The surface this binder covers is formed mostly by the helices of its target, the quinol monooxygenase YgiN from Allokutzneria. A small patch of valine and alanine lies among glutamates, arginines and a histidine, and a 93-residue minibinder lays its second and third helices across it.

The target sequence: MILEVAEILVQPGEEEEFEAAYRVAVTHLLGSAGCHSARLTRGVENPSRFVLFVEWESVQAHTEGFRNSPAFTRWREGIGRFLVGTPRVEHFVPAGE

The starting design: NKSLEEARELLREMEEALDAVVERARRRLPEDVVLKAEQQAAALKEYGRAVVAAALRARGDESAMSERVRARLREIRREWREFRRRYEELLQQ

Predicted structure:
Amino acid sequence: MILEVAEILVQPGEEEEFEAAYRVAVTHLLGSAGCHSARLTRGVENPSRFVLFVEWESVQAHTEGFRNSPAFTRWREGIGRFLVGTPRVEHFVPAGE
Amino acid sequence: NKSLEEARELLREMEEALDAVVERARRRLPEDVVLKAEQQAAALKEYGRAVVAAALRARGDESAMSERVRARLREIRREWREFRRRYEELLQQ
């Protein structure tokens, strides 16, 4: 299991619409092969900063499978207009409880 | 405002259609499939309401609001058609 951690900066004032758009768009992410879960979090210190946690079967399921699929196109269409800059994406393996 | 009235009418029609599909799913499909359909329908309704709320906050910039509302309506219609196709196919099996 691989955990994707994506920092997403959202245009100030559009956070609520982004959250609603995410709930529609996330069906495309969750439908992608090798995606096991997705959880969106919103910053307490900066409410325009979101962190998305996605469980993947492998890094390649995310970076090669999803990124090259029609699902990614739908995902980007659903959320892309809200973004400030490009999301910062990192991958982690479990290291403890 | 004509754009806002169009958005409200589309949303009303979509919500009725979504409810009808979900109700048919409840009668004929497994519970886990129905739960997913309910969640997806709820997400579409919430997004439609967020579009209207955003349009109300942008009052006074009618041209830009009209273009933004139309783009959101096209996206919502696309997602609704995909939802309908998916569950109508399941209901026909």

Nothing here is measured in a lab: every structure and every outcome is a computer prediction.

At the start, the binder's second helix sets A43, L44 and Y47 around the target's V24, while E46 pairs with the target's R23. The third helix is far more polar, reaching the target through R68, R72, E75, R78 and E79. Each candidate makes one swap in the incumbent, the best design so far, and is judged against it.

The first candidate, E46L, is a poorer predicted binder. The binder's glutamate lies along the target's R23 and forms a salt bridge with it. Leucine could touch the arginine's carbon stem but cannot pair with its charge, a plausible cause of the loss. The modelled placement is too uncertain to say where the leucine goes.

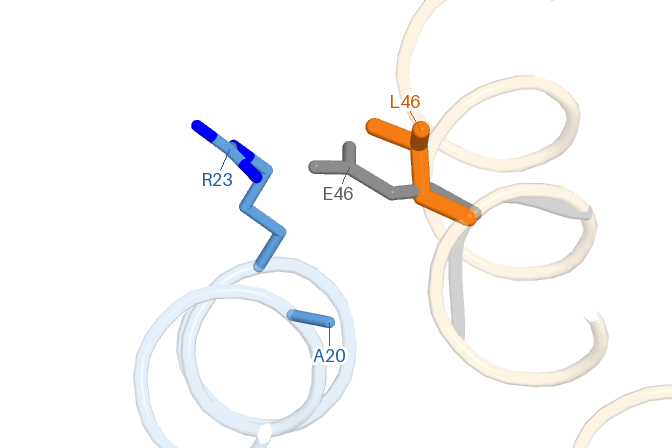
E46L beside the target's A20 and R23, with the old side chain in gray, the new one in orange and target residues in blue. These views use one predicted model apiece and draw its polar contacts as dashes; the description keeps to bonds found in a majority of the models.

E75Y, on the third helix, is predicted to stabilize the complex. The glutamate's salt bridge to the target's R81 disappears. Tyrosine instead rests against the target's E77 and G78 and makes a hydrogen bond to the backbone of R74. Glycine has no side chain, so it leaves a helix surface exposed where a flat ring can settle, and that fit seems worth more than the ion pair. The design with Y75 becomes the incumbent.

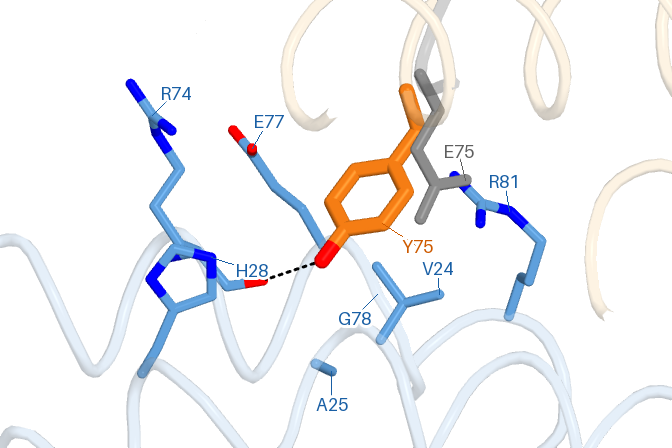
E75Y, shown with the target's V24, H28, R74, E77, G78 and R81.

With Y75R, the modelled interaction gets much weaker. No reliable arrangement emerges to compare with the tyrosine's contacts. Arginine is long and can donate hydrogen bonds, but it is flexible and would bring a positive charge between the target's R74 and R81, which may outweigh any attraction to E77.

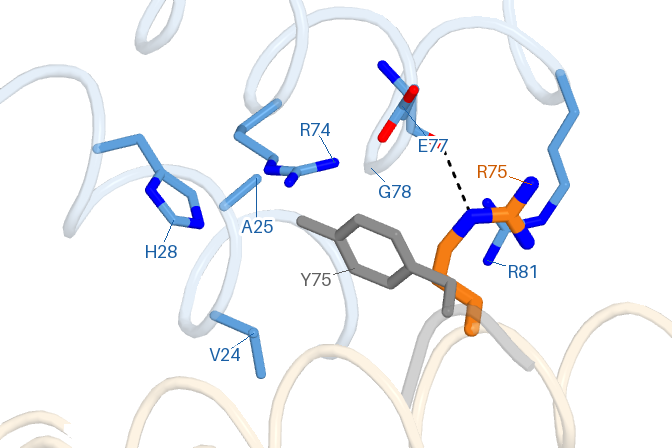
Y75R among the target's R74, E77, G78 and R81.

Y75L ranks far lower, and its position on the target is also unresolved. Leucine keeps the site hydrophobic, but it is branched and has no polar group to offer the backbone of the target's R74. Greasiness alone apparently cannot stand in for tyrosine.

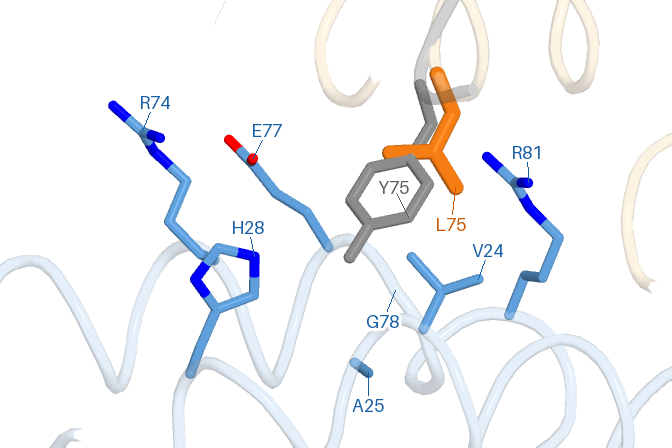
Y75L near the target's R74, E77 and G78.

R72W brings a large predicted loss. In the incumbent, the binder's R72 forms salt bridges with the target's E14 and E17, although it also sits close to the like charge of R81. Tryptophan touches the target's E17 and F82 but makes neither bridge. Elsewhere, the binder's R57 picks up E17, and its E46 slips off the target's A20. The likely trouble is a bulky, mostly nonpolar ring beside carboxylates that need water or a polar partner.

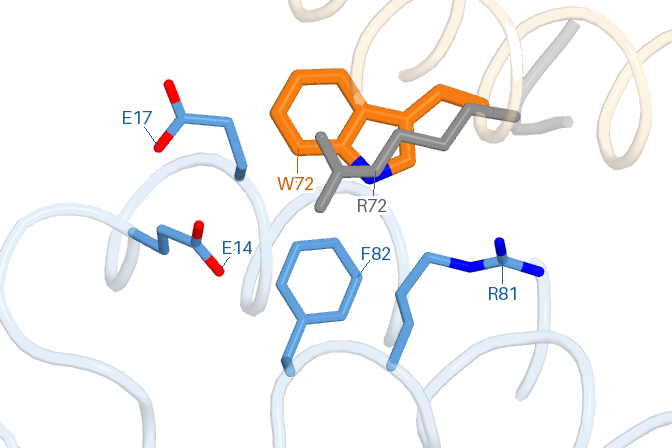
R72W with the target's E14, E17, R81 and F82.

E79Q is predicted to destabilize the complex severely. In the incumbent, the binder's E79 touches the target's V24 and H28, hydrogen bonds to that histidine and forms a salt bridge with R74. Glutamine has almost the same shape and can still make hydrogen bonds, yet it yields no trustworthy model of the complex. That points to the negative charge as the important feature.

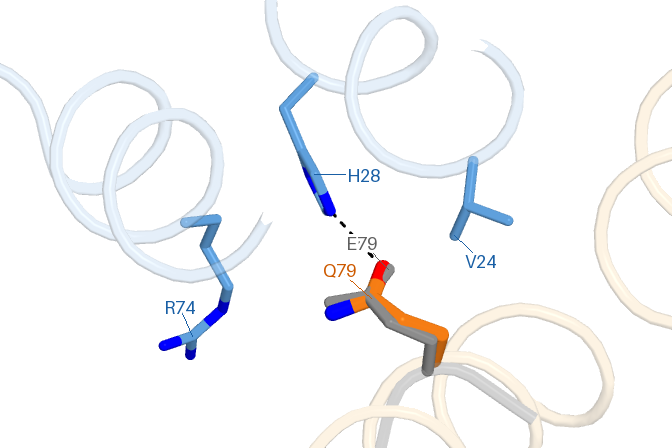
E79Q alongside the target's V24, H28 and R74.

Y75G is a much poorer predicted binder, with no dependable placement on the target. Removing the side chain leaves nothing to cover the target's E77 and G78 or to reach the backbone of R74. Glycine also tends to loosen a helix, so the cost may come from the binder's own structure as well as the missing contacts.

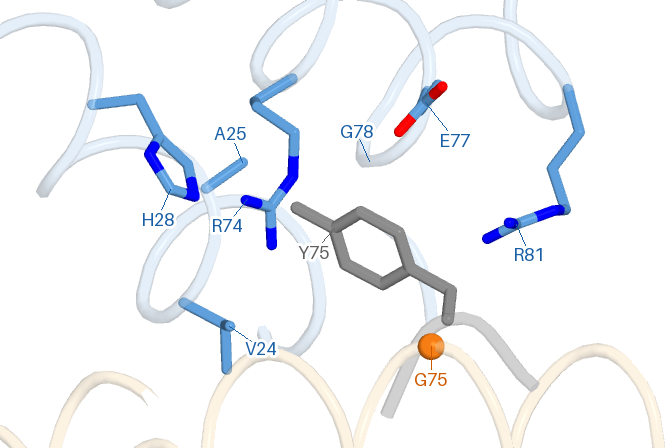
Y75G opposite the target's R74, E77 and G78.

The candidate carrying E46F ranks far below the incumbent. Phenylalanine keeps the glutamate's contact with the target's A20 and lies against R23, but the salt bridge is gone. The binder's Y75 shifts too, touching the target's V24 and losing its backbone hydrogen bond. With leucine and phenylalanine both falling short, position 46 appears to need a partner for the arginine's charge.

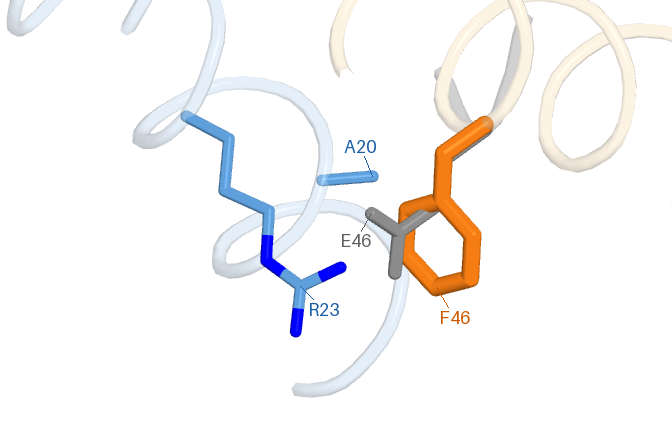
E46F next to the target's A20 and R23.

E82D, farther along the binder's third helix, gives a predicted gain. Both glutamate and aspartate form a salt bridge with the target's R74, so the contacts do not explain the difference. Aspartate is one carbon shorter and may hold the same charge in place with less flexibility to give up. D82 joins Y75 in the incumbent.

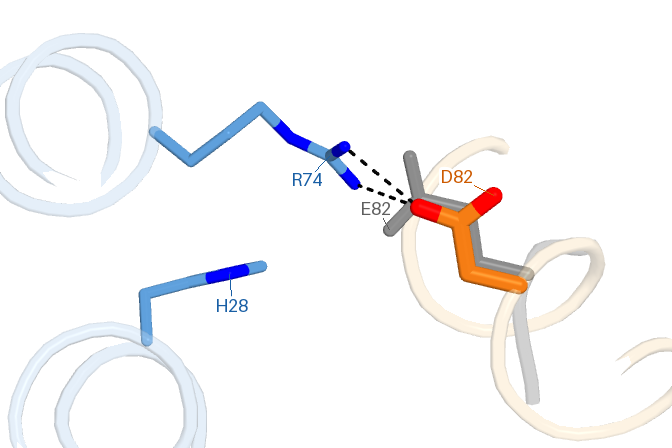
E82D with the target's H28 and R74.

Y75E, which restores the starting residue, makes the modelled interaction much weaker. The salt bridge to the target's R81 returns, at the expense of the ring's contacts with E77 and G78 and its hydrogen bond to the R74 backbone. The binder's R68 also loses its bridge to the target's E14. The preference for tyrosine therefore holds with D82 present.

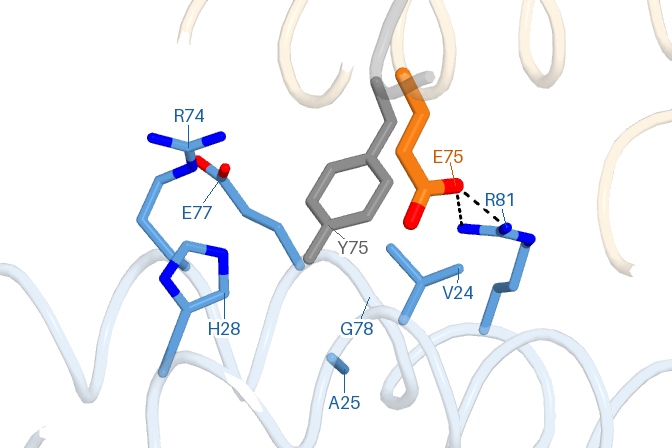
Y75E near the target's R74, E77, G78 and R81.

On the second helix, L44M is a predicted loss. Leucine and methionine both touch the target's V24, and the contacts offer no clear reason to prefer either. Perhaps the compact, branched leucine fits the valine more snugly than a longer, more mobile chain does.

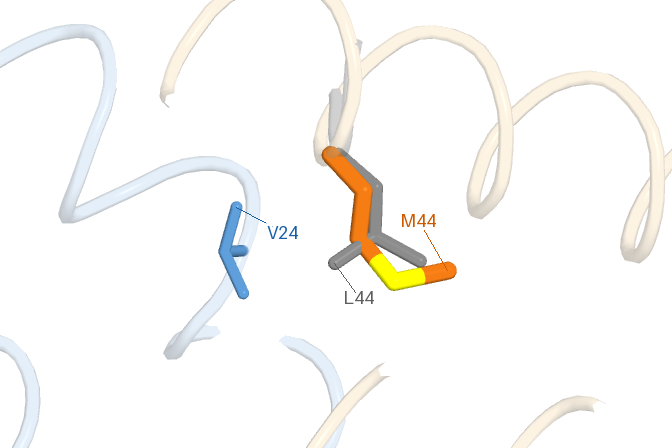
L44M against the target's V24.

Y75H ranks lower than the incumbent, though by less than the other replacements for tyrosine. Histidine still covers the target's G78, but it loses the contact with E77 and the hydrogen bond to the R74 backbone. A reasonable reading is that a flat ring supplies part of the benefit, while tyrosine's longer reach and hydroxyl supply the rest.

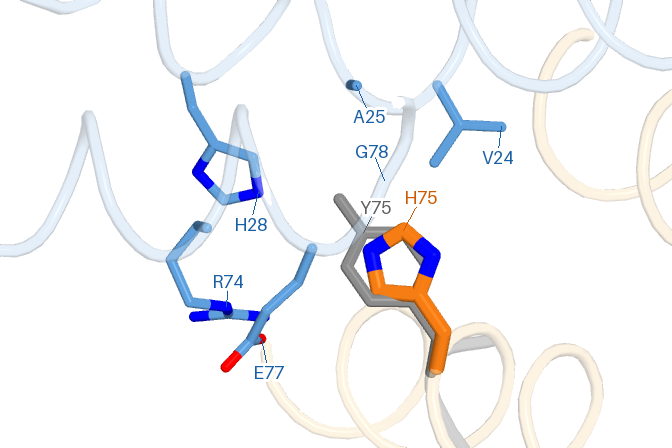
Y75H facing the target's R74, E77 and G78.

E79I is a far poorer predicted binder. Isoleucine retains only the contact with the target's V24, giving up H28 and the salt bridge to R74. The binder's Y75 leaves its backbone hydrogen bond for one to the target's H28 and now touches V24, while the binder's R72 comes away from the target's F82. This rearrangement evidently does not make up for the missing carboxylate.

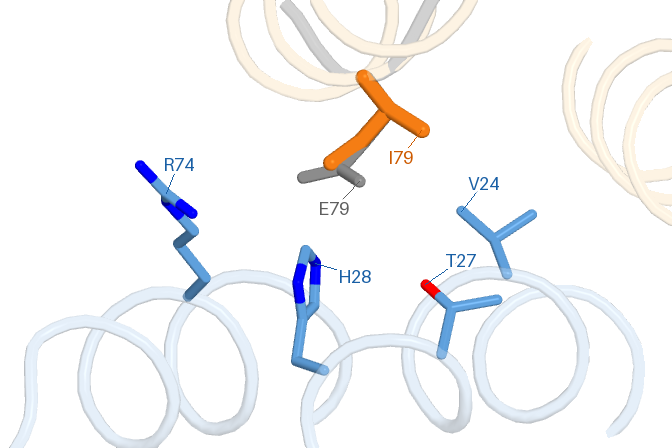
E79I with the target's V24, T27, H28 and R74.

A43M is predicted to destabilize the complex substantially. The binder's alanine nestles against the target's R23 and V24, whereas methionine touches only R23. The binder's Q40 also loses the target's T27, and a new salt bridge from the binder's R57 to the target's E17 does not rescue the design. When a larger residue makes fewer contacts, it is often propping the surfaces apart, and that may be happening here.

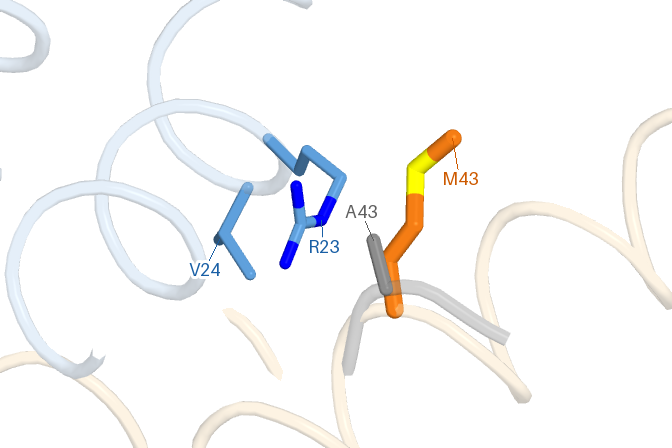
A43M beside the target's R23 and V24.

L44F produces a steep predicted loss. Phenylalanine still touches the target's V24, but on the neighbouring binder helix Y75 loses its hydrogen bond to the target's R74 backbone. The rigid ring may be nudging the binder out of position. Together with the methionine result, this suggests that position 44 depends on shape as well as hydrophobicity.

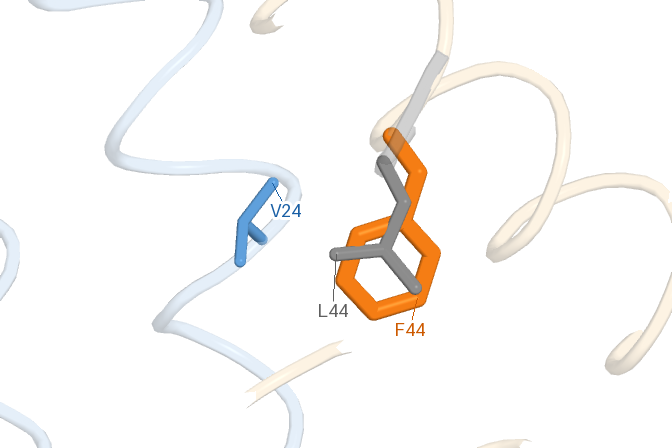
L44F against the target's V24.

With E79L, the modelled interaction weakens sharply, and the binder's position is too doubtful to read contacts from. Leucine might suit the target's V24, but it cannot hydrogen bond to H28 or pair with R74. Glutamine, isoleucine and leucine differ in shape and polarity, yet all fare badly here, and the common thread is their lack of a negative charge.

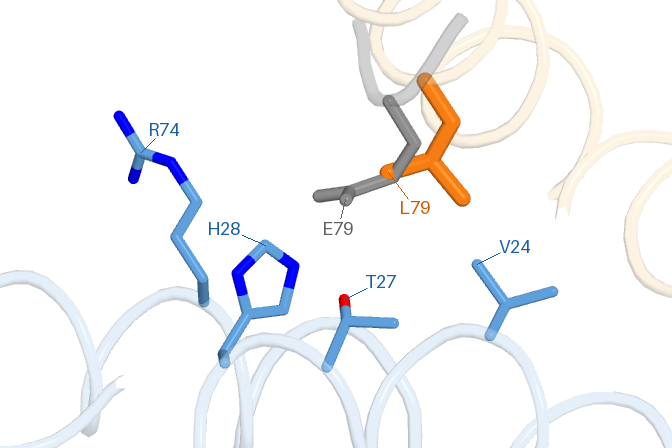
E79L near the target's V24, T27, H28 and R74.

R72Q is a better predicted binder. In the current incumbent, the binder's arginine forms a salt bridge with the target's E17 and touches F82. Glutamine hydrogen bonds to E17 and rests against the target's R81, which it can approach without charge repulsion. Tryptophan also removed the charge and did badly, so the advantage probably lies in being neutral while remaining slim and polar. Q72 is kept.

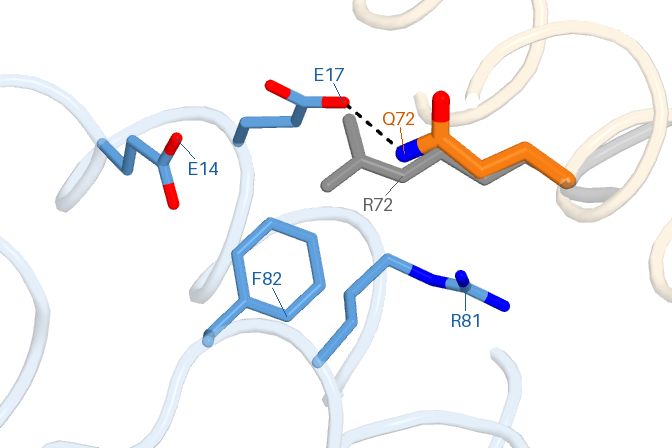
R72Q among the target's E14, E17, R81 and F82.

The best design overall carries R72Q + E75Y + E82D, all on the third helix. It ranks far higher than the starting design, and its interface is predicted with confidence.

Its sequence: NKSLEEARELLREMEEALDAVVERARRRLPEDVVLKAEQQAAALKEYGRAVVAAALRARGDESAMSERVRAQLRYIRREWRDFRRRYEELLQQ

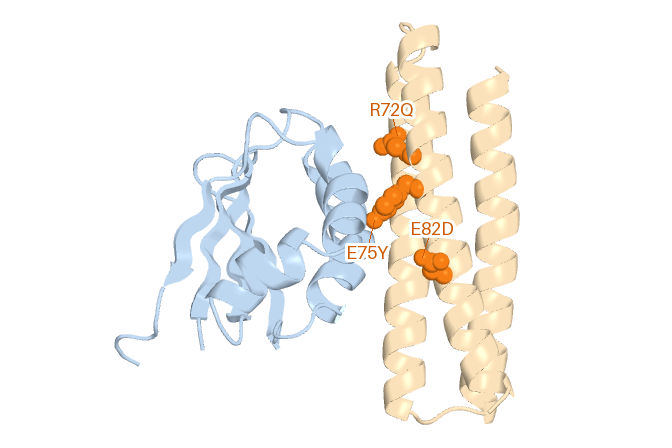
The whole final complex, with the target in pale blue, the binder in pale orange and the side chains that differ from the start as orange spheres.

For this target, the predictions favor a closely fitted hydrophobic centre around its V24. That means a small alanine at binder position 43 and leucine at 44, with the bulkier options tried there ranking lower. The binder's Y47 covers the target's A20, A21 and V24, though no swap tests it. On the third helix, the favored residue at 75 is tyrosine, whose ring lies over the target's E77 and G78 while it hydrogen bonds to the R74 backbone.

Around that centre, the predictions favor acids facing the target's arginines: E46 for R23, E79 for R74 and the nearby H28, and the shorter D82 for R74 as well. At binder position 72, between the target's E17 and R81, they prefer a neutral, polar glutamine. The binder's R68 and R78 add salt bridges to the target's glutamates but remain untested. The changes to avoid are removing the charge at 46 or 79, crowding 43 or 44, placing a large ring at 72, and replacing or dislodging the tyrosine at 75.